# Fitting a minibinder to the helical face of a Shewanella spore coat protein

The surface covered by the binder was mostly helical, with a short stretch of loop. Alanines and larger hydrophobic side chains ran along it, bordered by charged and amide groups. It belonged to a Shewanella protein annotated as a spore coat protein, possibly to one domain of it.

Target sequence: MKDITTAESVYLSLKAMERAVQAFADVADDWCEDDPKQALVQLLSENLTQQLQAHQQAVYGALSSIQPLAAA

Starting minibinder, 89 residues: SPASPSSANATLIIRAFRYLVEYGDEDTDSAEASKRRIYAASSLVDLMMNLGVSKEEVIDAIRTSIPKVTDEKLKEVLRRKLKEVEESN

Modelled complex:
Amino acid sequence: MKDITTAESVYLSLKAMERAVQAFADVADDWCEDDPKQALVQLLSENLTQQLQAHQQAVYGALSSIQPLAAA
Amino acid sequence: SPASPSSANATLIIRAFRYLVEYGDEDTDSAEASKRRIYAASSLVDLMMNLGVSKEEVIDAIRTSIPKVTDEKLKEVLRRKLKEVEESN
Repeated sequence: MKDITTAESVYLSLKAMERAVQAFADVADDWCEDDPKQALVQLLSENLTQQLQAHQQAVYGALSSIQPLAAA
Repeated sequence: SPASPSSANATLIIRAFRYLVEYGDEDTDSAEASKRRIYAASSLVDLMMNLGVSKEEVIDAIRTSIPKVTDEKLKEVLRRKLKEVEESN
């Protein structure tokens, strides 16, 4: 039907990931002011950011592979 | 490799989910904080599914957390979410 469905699905998935990370950060801000577990929360936030970047790179790589095949 | 990044993602998100729902649930000063926690928990379940965490691992994380949750509203939301995940394809 439309390739827009696949592109829209990827876009919505990336937005959902951004919202989930923001929701966690918002709650973590409520905890972290004087919480002795601050180091654990910082580690989780850093690791979430790194994993999102790796996911974006994997998605970009997959899209580049599909584009050359579709053009041929 | 999908095995290496996927495994790290599963561990990280599951720990964030457990930490969120099992800690800080005795503070009832703010209904907005409770609503935020519920929204974040639901969003993390969706994130696990979107990143390809196995259905079995998602179910186990939710089931393991429920007995440790003291907020009855959050518990009910988690039970409903569990059923949704169990029934999804």

All structures and outcomes here were computed, and none was checked by experiment. Each mutant was made from the best design so far, the incumbent, and compared with it. The starting design could not be placed on the target with confidence.

## L20F

Replacing L20 of the binder's first helix with phenylalanine was expected to hurt. The mutation exchanged a branched side chain for a larger, rigid ring. Neither version had a reliable pose, so no contact accounted for the difference.

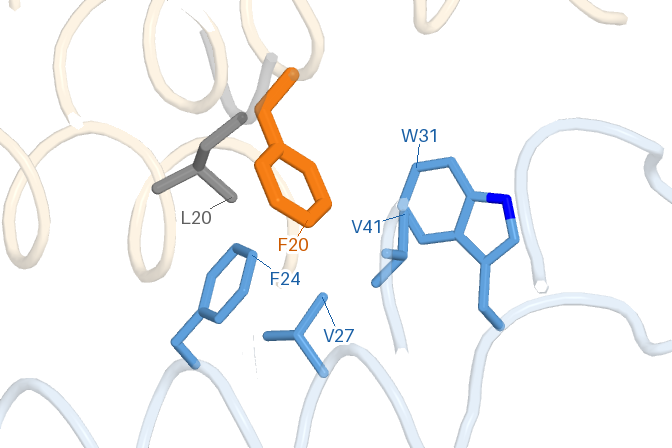
L20F is shown near target F24, V27, W31 and V41, with the old side chain gray, the new one orange and the target's residues blue. The close-ups each come from a single predicted structure, whose polar contacts are dashed; the description keeps to bonds found in a majority of the models.

## Y23H

Histidine in place of Y23, in a binder loop, was also expected to hurt. The ring became smaller and more polar, but with both placements uncertain, the cost could not be traced to the interface.

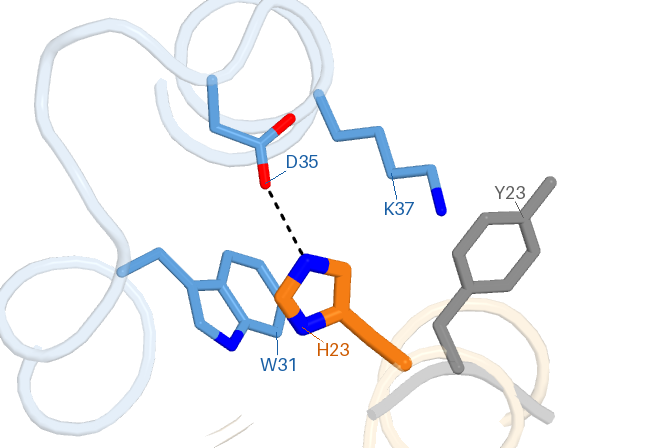
Y23H is shown with target W31, D35 and K37.

## R36M

The prediction for R36M, in the binder's second helix, was that it would hurt. Methionine kept a long, flexible side chain while removing the positive charge. No dependable pose showed whether that charge had a partner.

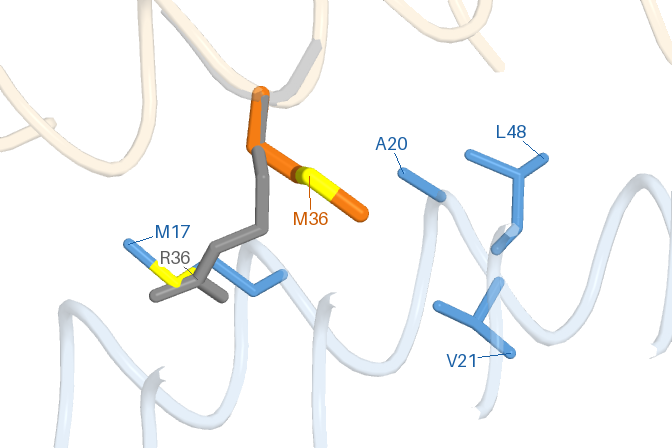
R36M is shown with target M17, A20, V21 and L48, the old binder laid onto the new pose.

## S43A

S43A was expected to make little difference. Removing a hydroxyl from the binder's second helix left the side chain small and the binder's placement unresolved.

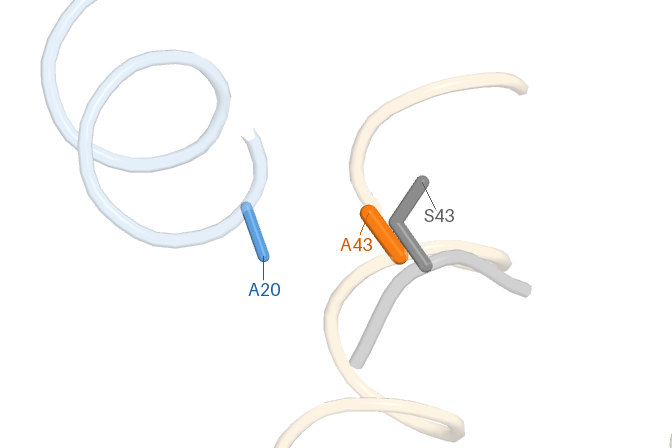
S43A is shown beside target A20.

## Y23E

Glutamate at binder position 23 was expected neither to help nor to hurt. Trading the loop's aromatic ring for a negative charge was a substantial chemical change, yet no definite pose emerged.

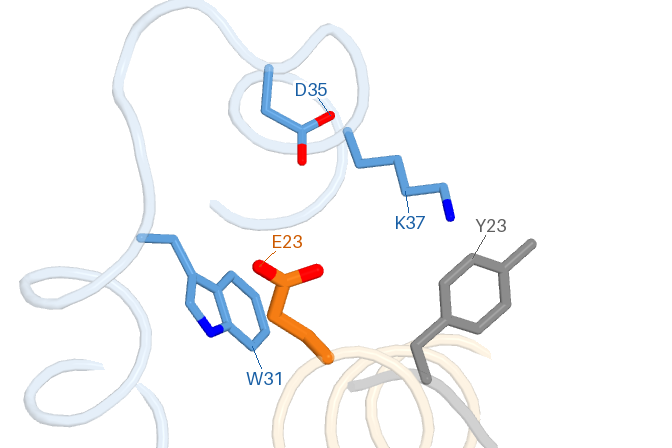
Y23E is shown with target W31, D35 and K37.

## A40E

A40E was expected to hurt. It put a longer, charged side chain where the binder's second helix had carried only a methyl group. Size or charge might have been responsible, but the uncertain poses could not separate them.

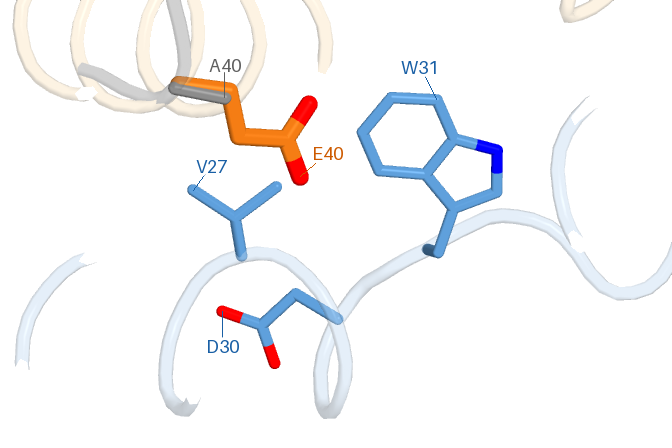
A40E is shown with target V27, D30 and W31, the old binder laid onto the new pose.

## Y23L

No real change was expected from Y23L. Leucine kept hydrophobic bulk in the binder loop without the ring or hydroxyl, and the complex remained ill defined.

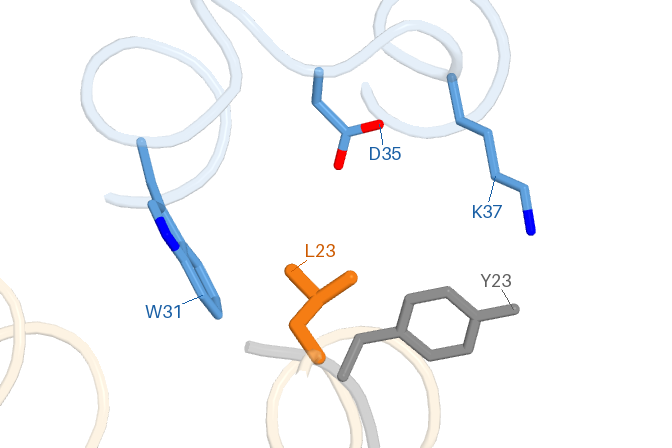
Y23L is shown with target W31, D35 and K37.

## Y23R

With Y23R, the predicted outcome was again about level. Binder R23 did lie against target W31, where tyrosine had offered no trustworthy contact. Arginine's flat, charged tip often suits a tryptophan ring, but the contact brought no clear advantage, and the starting design remained the incumbent.

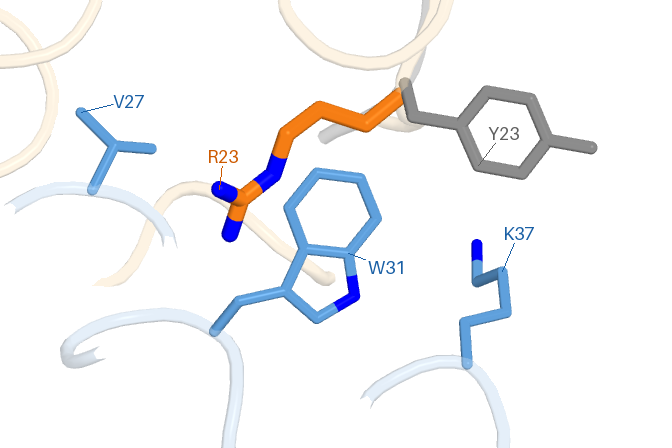
Y23R is shown with target V27, W31 and K37.

## L12N

L12N, in the binder's first helix, was expected to help, and this mutant became the incumbent. The binder now had an interpretable pose, in which its N12 just grazed target N47 and Q51. An amide plausibly suited these polar neighbors better than leucine, which cannot form side-chain hydrogen bonds. Such faint contacts, however, explained the gain only in part.

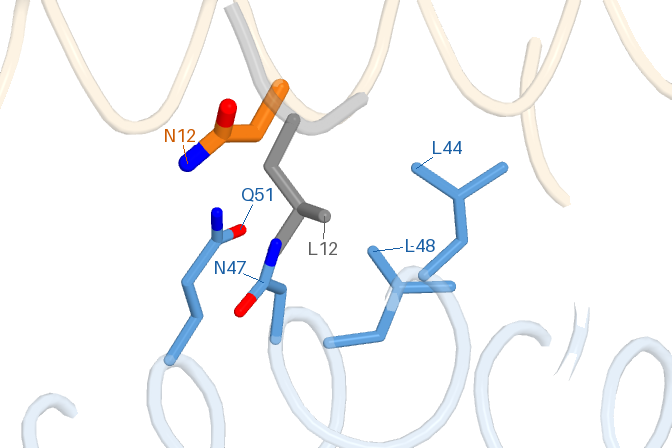
L12N is shown with target L44, N47, L48 and Q51.

## Y19W

Enlarging binder Y19 to tryptophan was expected to hurt. In the incumbent, this first-helix tyrosine rested against target W31, K37, L40, V41 and L44. With tryptophan, the pose became uncertain again. The double ring may have been too bulky for a position already so closely surrounded.

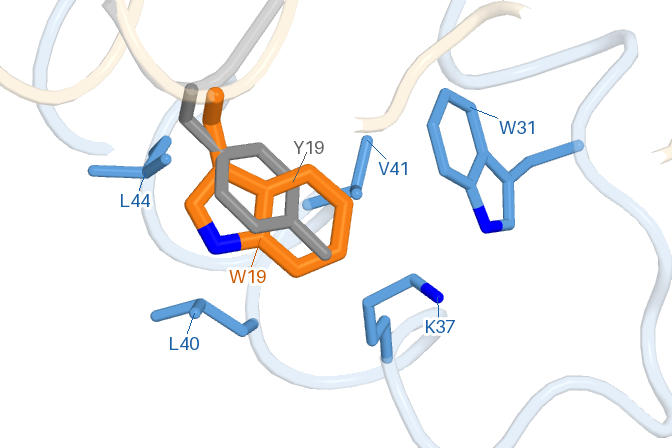
Y19W is shown with target W31, K37, L40, V41 and L44.

## Y19E

Y19E was expected to help greatly, and it was carried forward with L12N. Binder E19 gave up the tyrosine's contacts with target W31 and V41, still packed against L40 and L44, and formed a salt bridge with K37. Glutamate probably served both kinds of neighbor, its methylene groups meeting the leucines and its carboxylate pairing with the lysine.

The interface shifted elsewhere too. Binder I13 reached target L48 and binder L44 met target F24, while binder N50 left target A16. Together with the tryptophan result, this suggested that a slimmer, complementary side chain was worth more here than a broad ring.

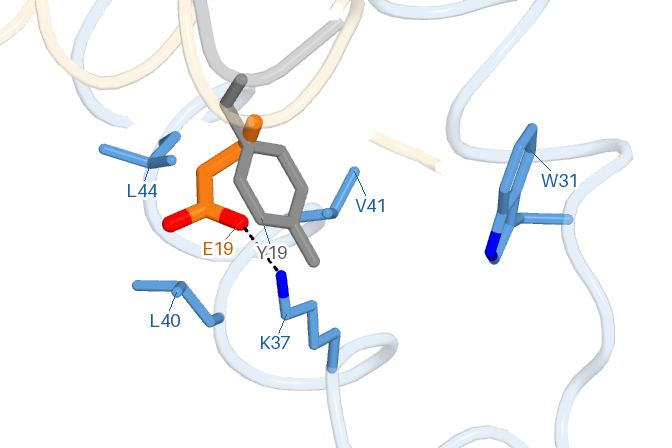
Y19E is shown with target W31, K37, L40, V41 and L44.

## R37L

The expected effect of R37L was negligible. Arginine in the binder's second helix had leaned on target W31, whereas leucine only brushed target V27. That contact with the tryptophan appeared dispensable, and the incumbent stood.

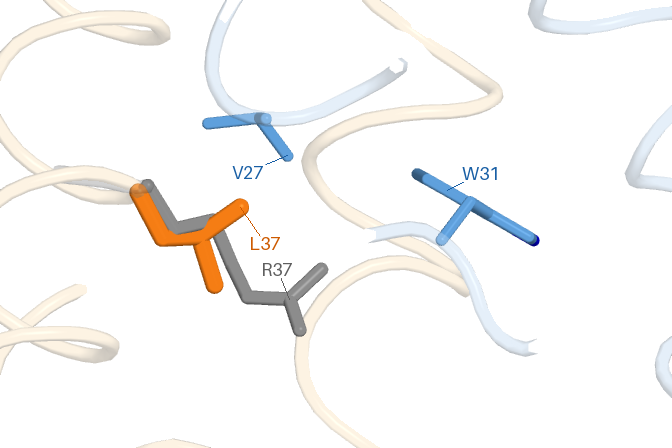
R37L is shown with target V27 and W31.

## Y23L in the L12N+Y19E background

Made in this incumbent, Y23L was expected to hurt. Both tyrosine and leucine packed against target W31, and binder Y39 gained a contact with target R19. However, binder N9 lost a backbone hydrogen bond to target Q51, binder I13 left target L48, and binder L44 left target F24.

The tyrosine may have helped set the binder's orientation, so that replacing it was felt far away. The same mutation had been neutral in the starting design, perhaps because there was then no settled pose to disturb.

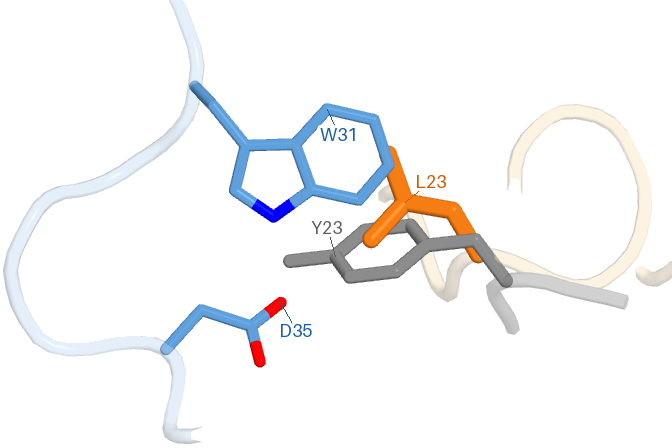
Y23L is shown with target W31 and D35.

## S43Y

Tyrosine at binder position 43 was expected to hurt. Serine had sat against target A20, and the ring extended that contact to target R19 and A23. Meanwhile, binder N9 lost its backbone hydrogen bond to target Q51, binder I13 parted from target L48, and binder A16 from target L44.

A large side chain facing alanines probably acted as a wedge, gaining local contact at the first helix's expense. The earlier neutrality of alanine at this position was consistent with a preference for small residues.

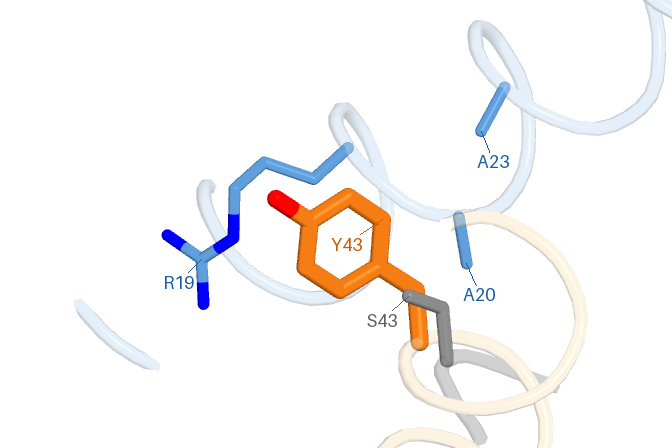
S43Y is shown with target R19, A20 and A23.

## I13E

I13E was expected to help, and it joined L12N+Y19E in the incumbent. In the binder's first helix, isoleucine's packing against target L48 gave way to a hydrogen bond from glutamate to target Q51. Neighboring binder N12 now packed against and hydrogen-bonded to target N47, and binder L47 reached target V21.

In exchange, binder N9 lost both its packing and its backbone hydrogen bond with target Q51, and binder A16 lost contact with target L44. The net gain suggested that the target's amides were better served by polar side chains at positions 12 and 13.

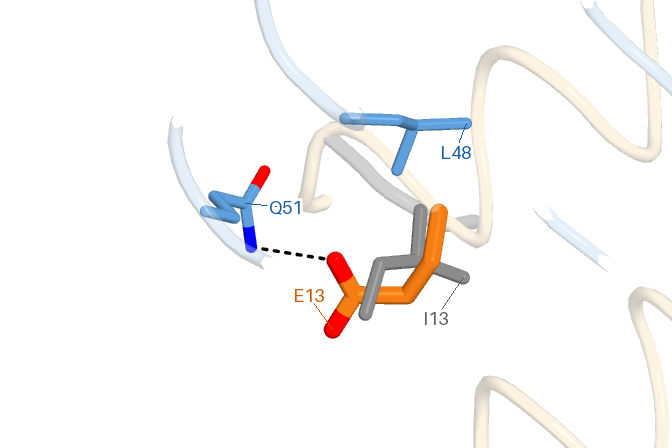
I13E is shown with target L48 and Q51.

## L51F

L51F was expected to leave matters much as they were. Leucine in the binder's second helix touched target M17, and phenylalanine kept that contact while reaching target Q51 and H55. There seemed to be room for a ring, but little to gain from laying it against polar residues. Leucine was retained.

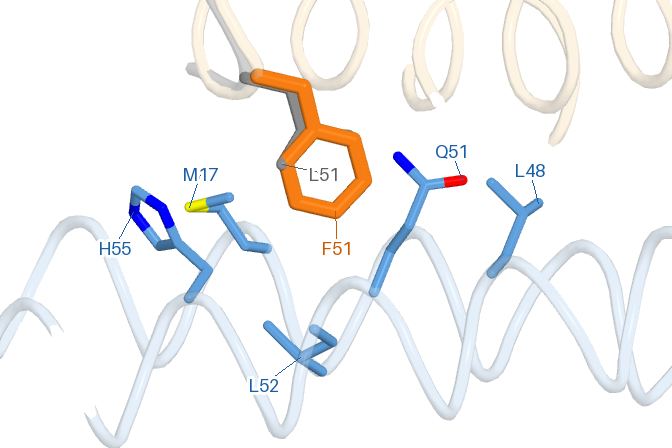
L51F is shown with target M17, L48, Q51, L52 and H55.

## R79E

Reversing the charge at binder position 79 was expected to have no appreciable effect. Neither arginine nor glutamate, in the fourth helix, made lasting contact with the target, which probably explained the indifference.

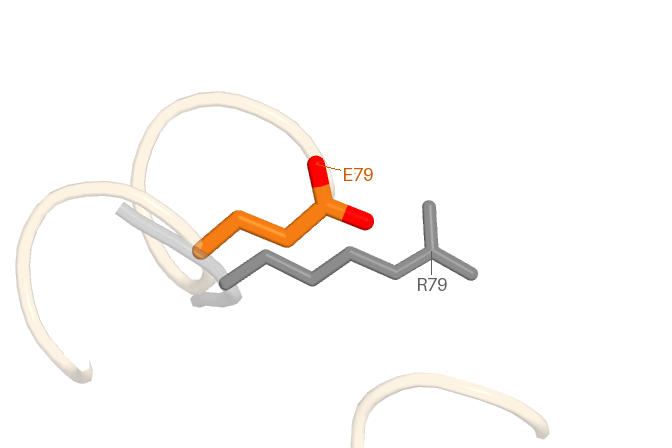
R79E is shown with no target residue close enough to be drawn.

## L20Y

L20Y was expected to hurt badly. Binder L20 had nestled against target F24 and V27, and with tyrosine the binder could no longer be placed reliably. Since phenylalanine had also been unfavorable, the rigid ring was a likely problem. Bringing a hydroxyl into a hydrophobic patch may have added to it, although the two mutants had different backgrounds.

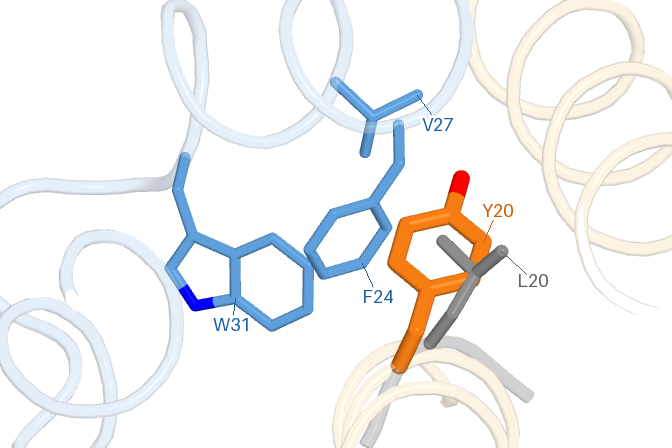
L20Y is shown with target F24, V27 and W31, the mutant laid onto the earlier design's pose.

## A40W

For A40W, the expectation was that it would hurt severely. Binder A40 had packed against target A23, and tryptophan left no credible pose. Two facing alanines allow helices to approach closely, and an indole ring probably could not fit between them. Limited space would also account for the earlier result with glutamate.

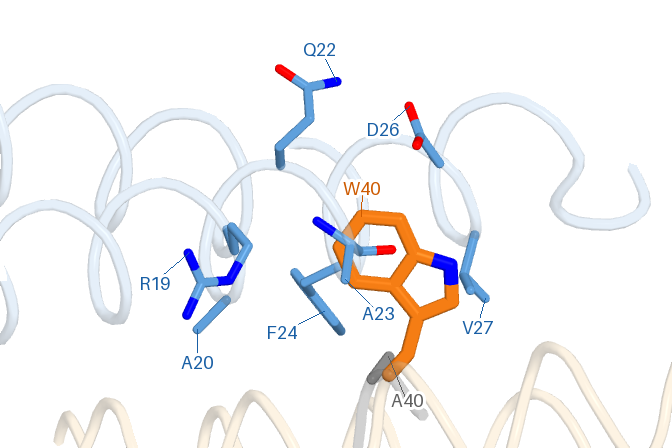
A40W is shown with target R19, A20, Q22, A23, F24, D26 and V27, the mutant laid onto the earlier design's pose.

## The resulting design

The best design overall was L12N+I13E+Y19E. It was predicted to be far better than the start, with a confidently modelled interface.

Final sequence: SPASPSSANATNEIRAFRELVEYGDEDTDSAEASKRRIYAASSLVDLMMNLGVSKEEVIDAIRTSIPKVTDEKLKEVLRRKLKEVEESN

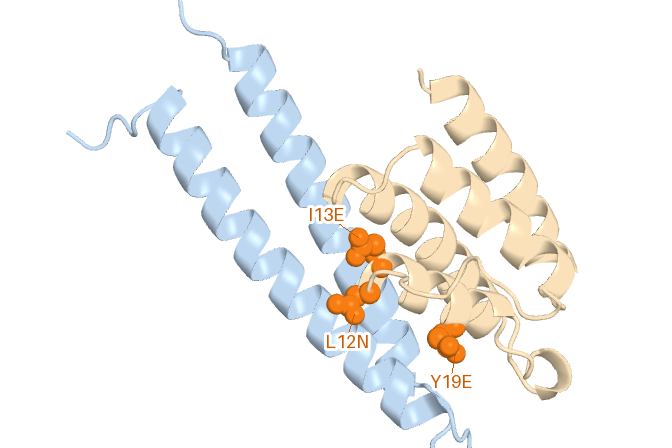
The whole final complex is shown with the target pale blue, the binder pale orange and the side chains that differ from the start as orange spheres.

## What the target wanted from a binder

The predictions favored a closely fitted hydrophobic center with polar partners at its edges. On the binder's first helix, N12 hydrogen-bonded to target N47 and Q51, E13 hydrogen-bonded to target Q51, and E19 paired with target K37 while packing against target L40. The acid at position 19 gave the largest single gain. Binder R36 supplied another salt bridge, to target D30, which in hindsight offered a possible reason to prefer arginine over methionine.

In the center, binder A16, L20 and L44 gathered around target F24, with L20 also meeting target V27. Binder L47 covered target M17, A20 and V21, and binder N50 and L51 adjoined target M17. Small side chains were favored at binder positions 40 and 43, opposite target A23 and A20. Tyrosine was worth keeping at binder position 23, against target W31 and D35.

The changes to avoid, according to the predictions, were mainly added bulk in close quarters: tryptophan at binder position 19, aromatic rings at 20 or 43, and glutamate or tryptophan at 40. Binder positions 37, 51 and 79 tolerated the mutations tried. Touching more of the target did not by itself improve a design, and the predicted gains came from matching its amides and its lysine with suitable polar groups.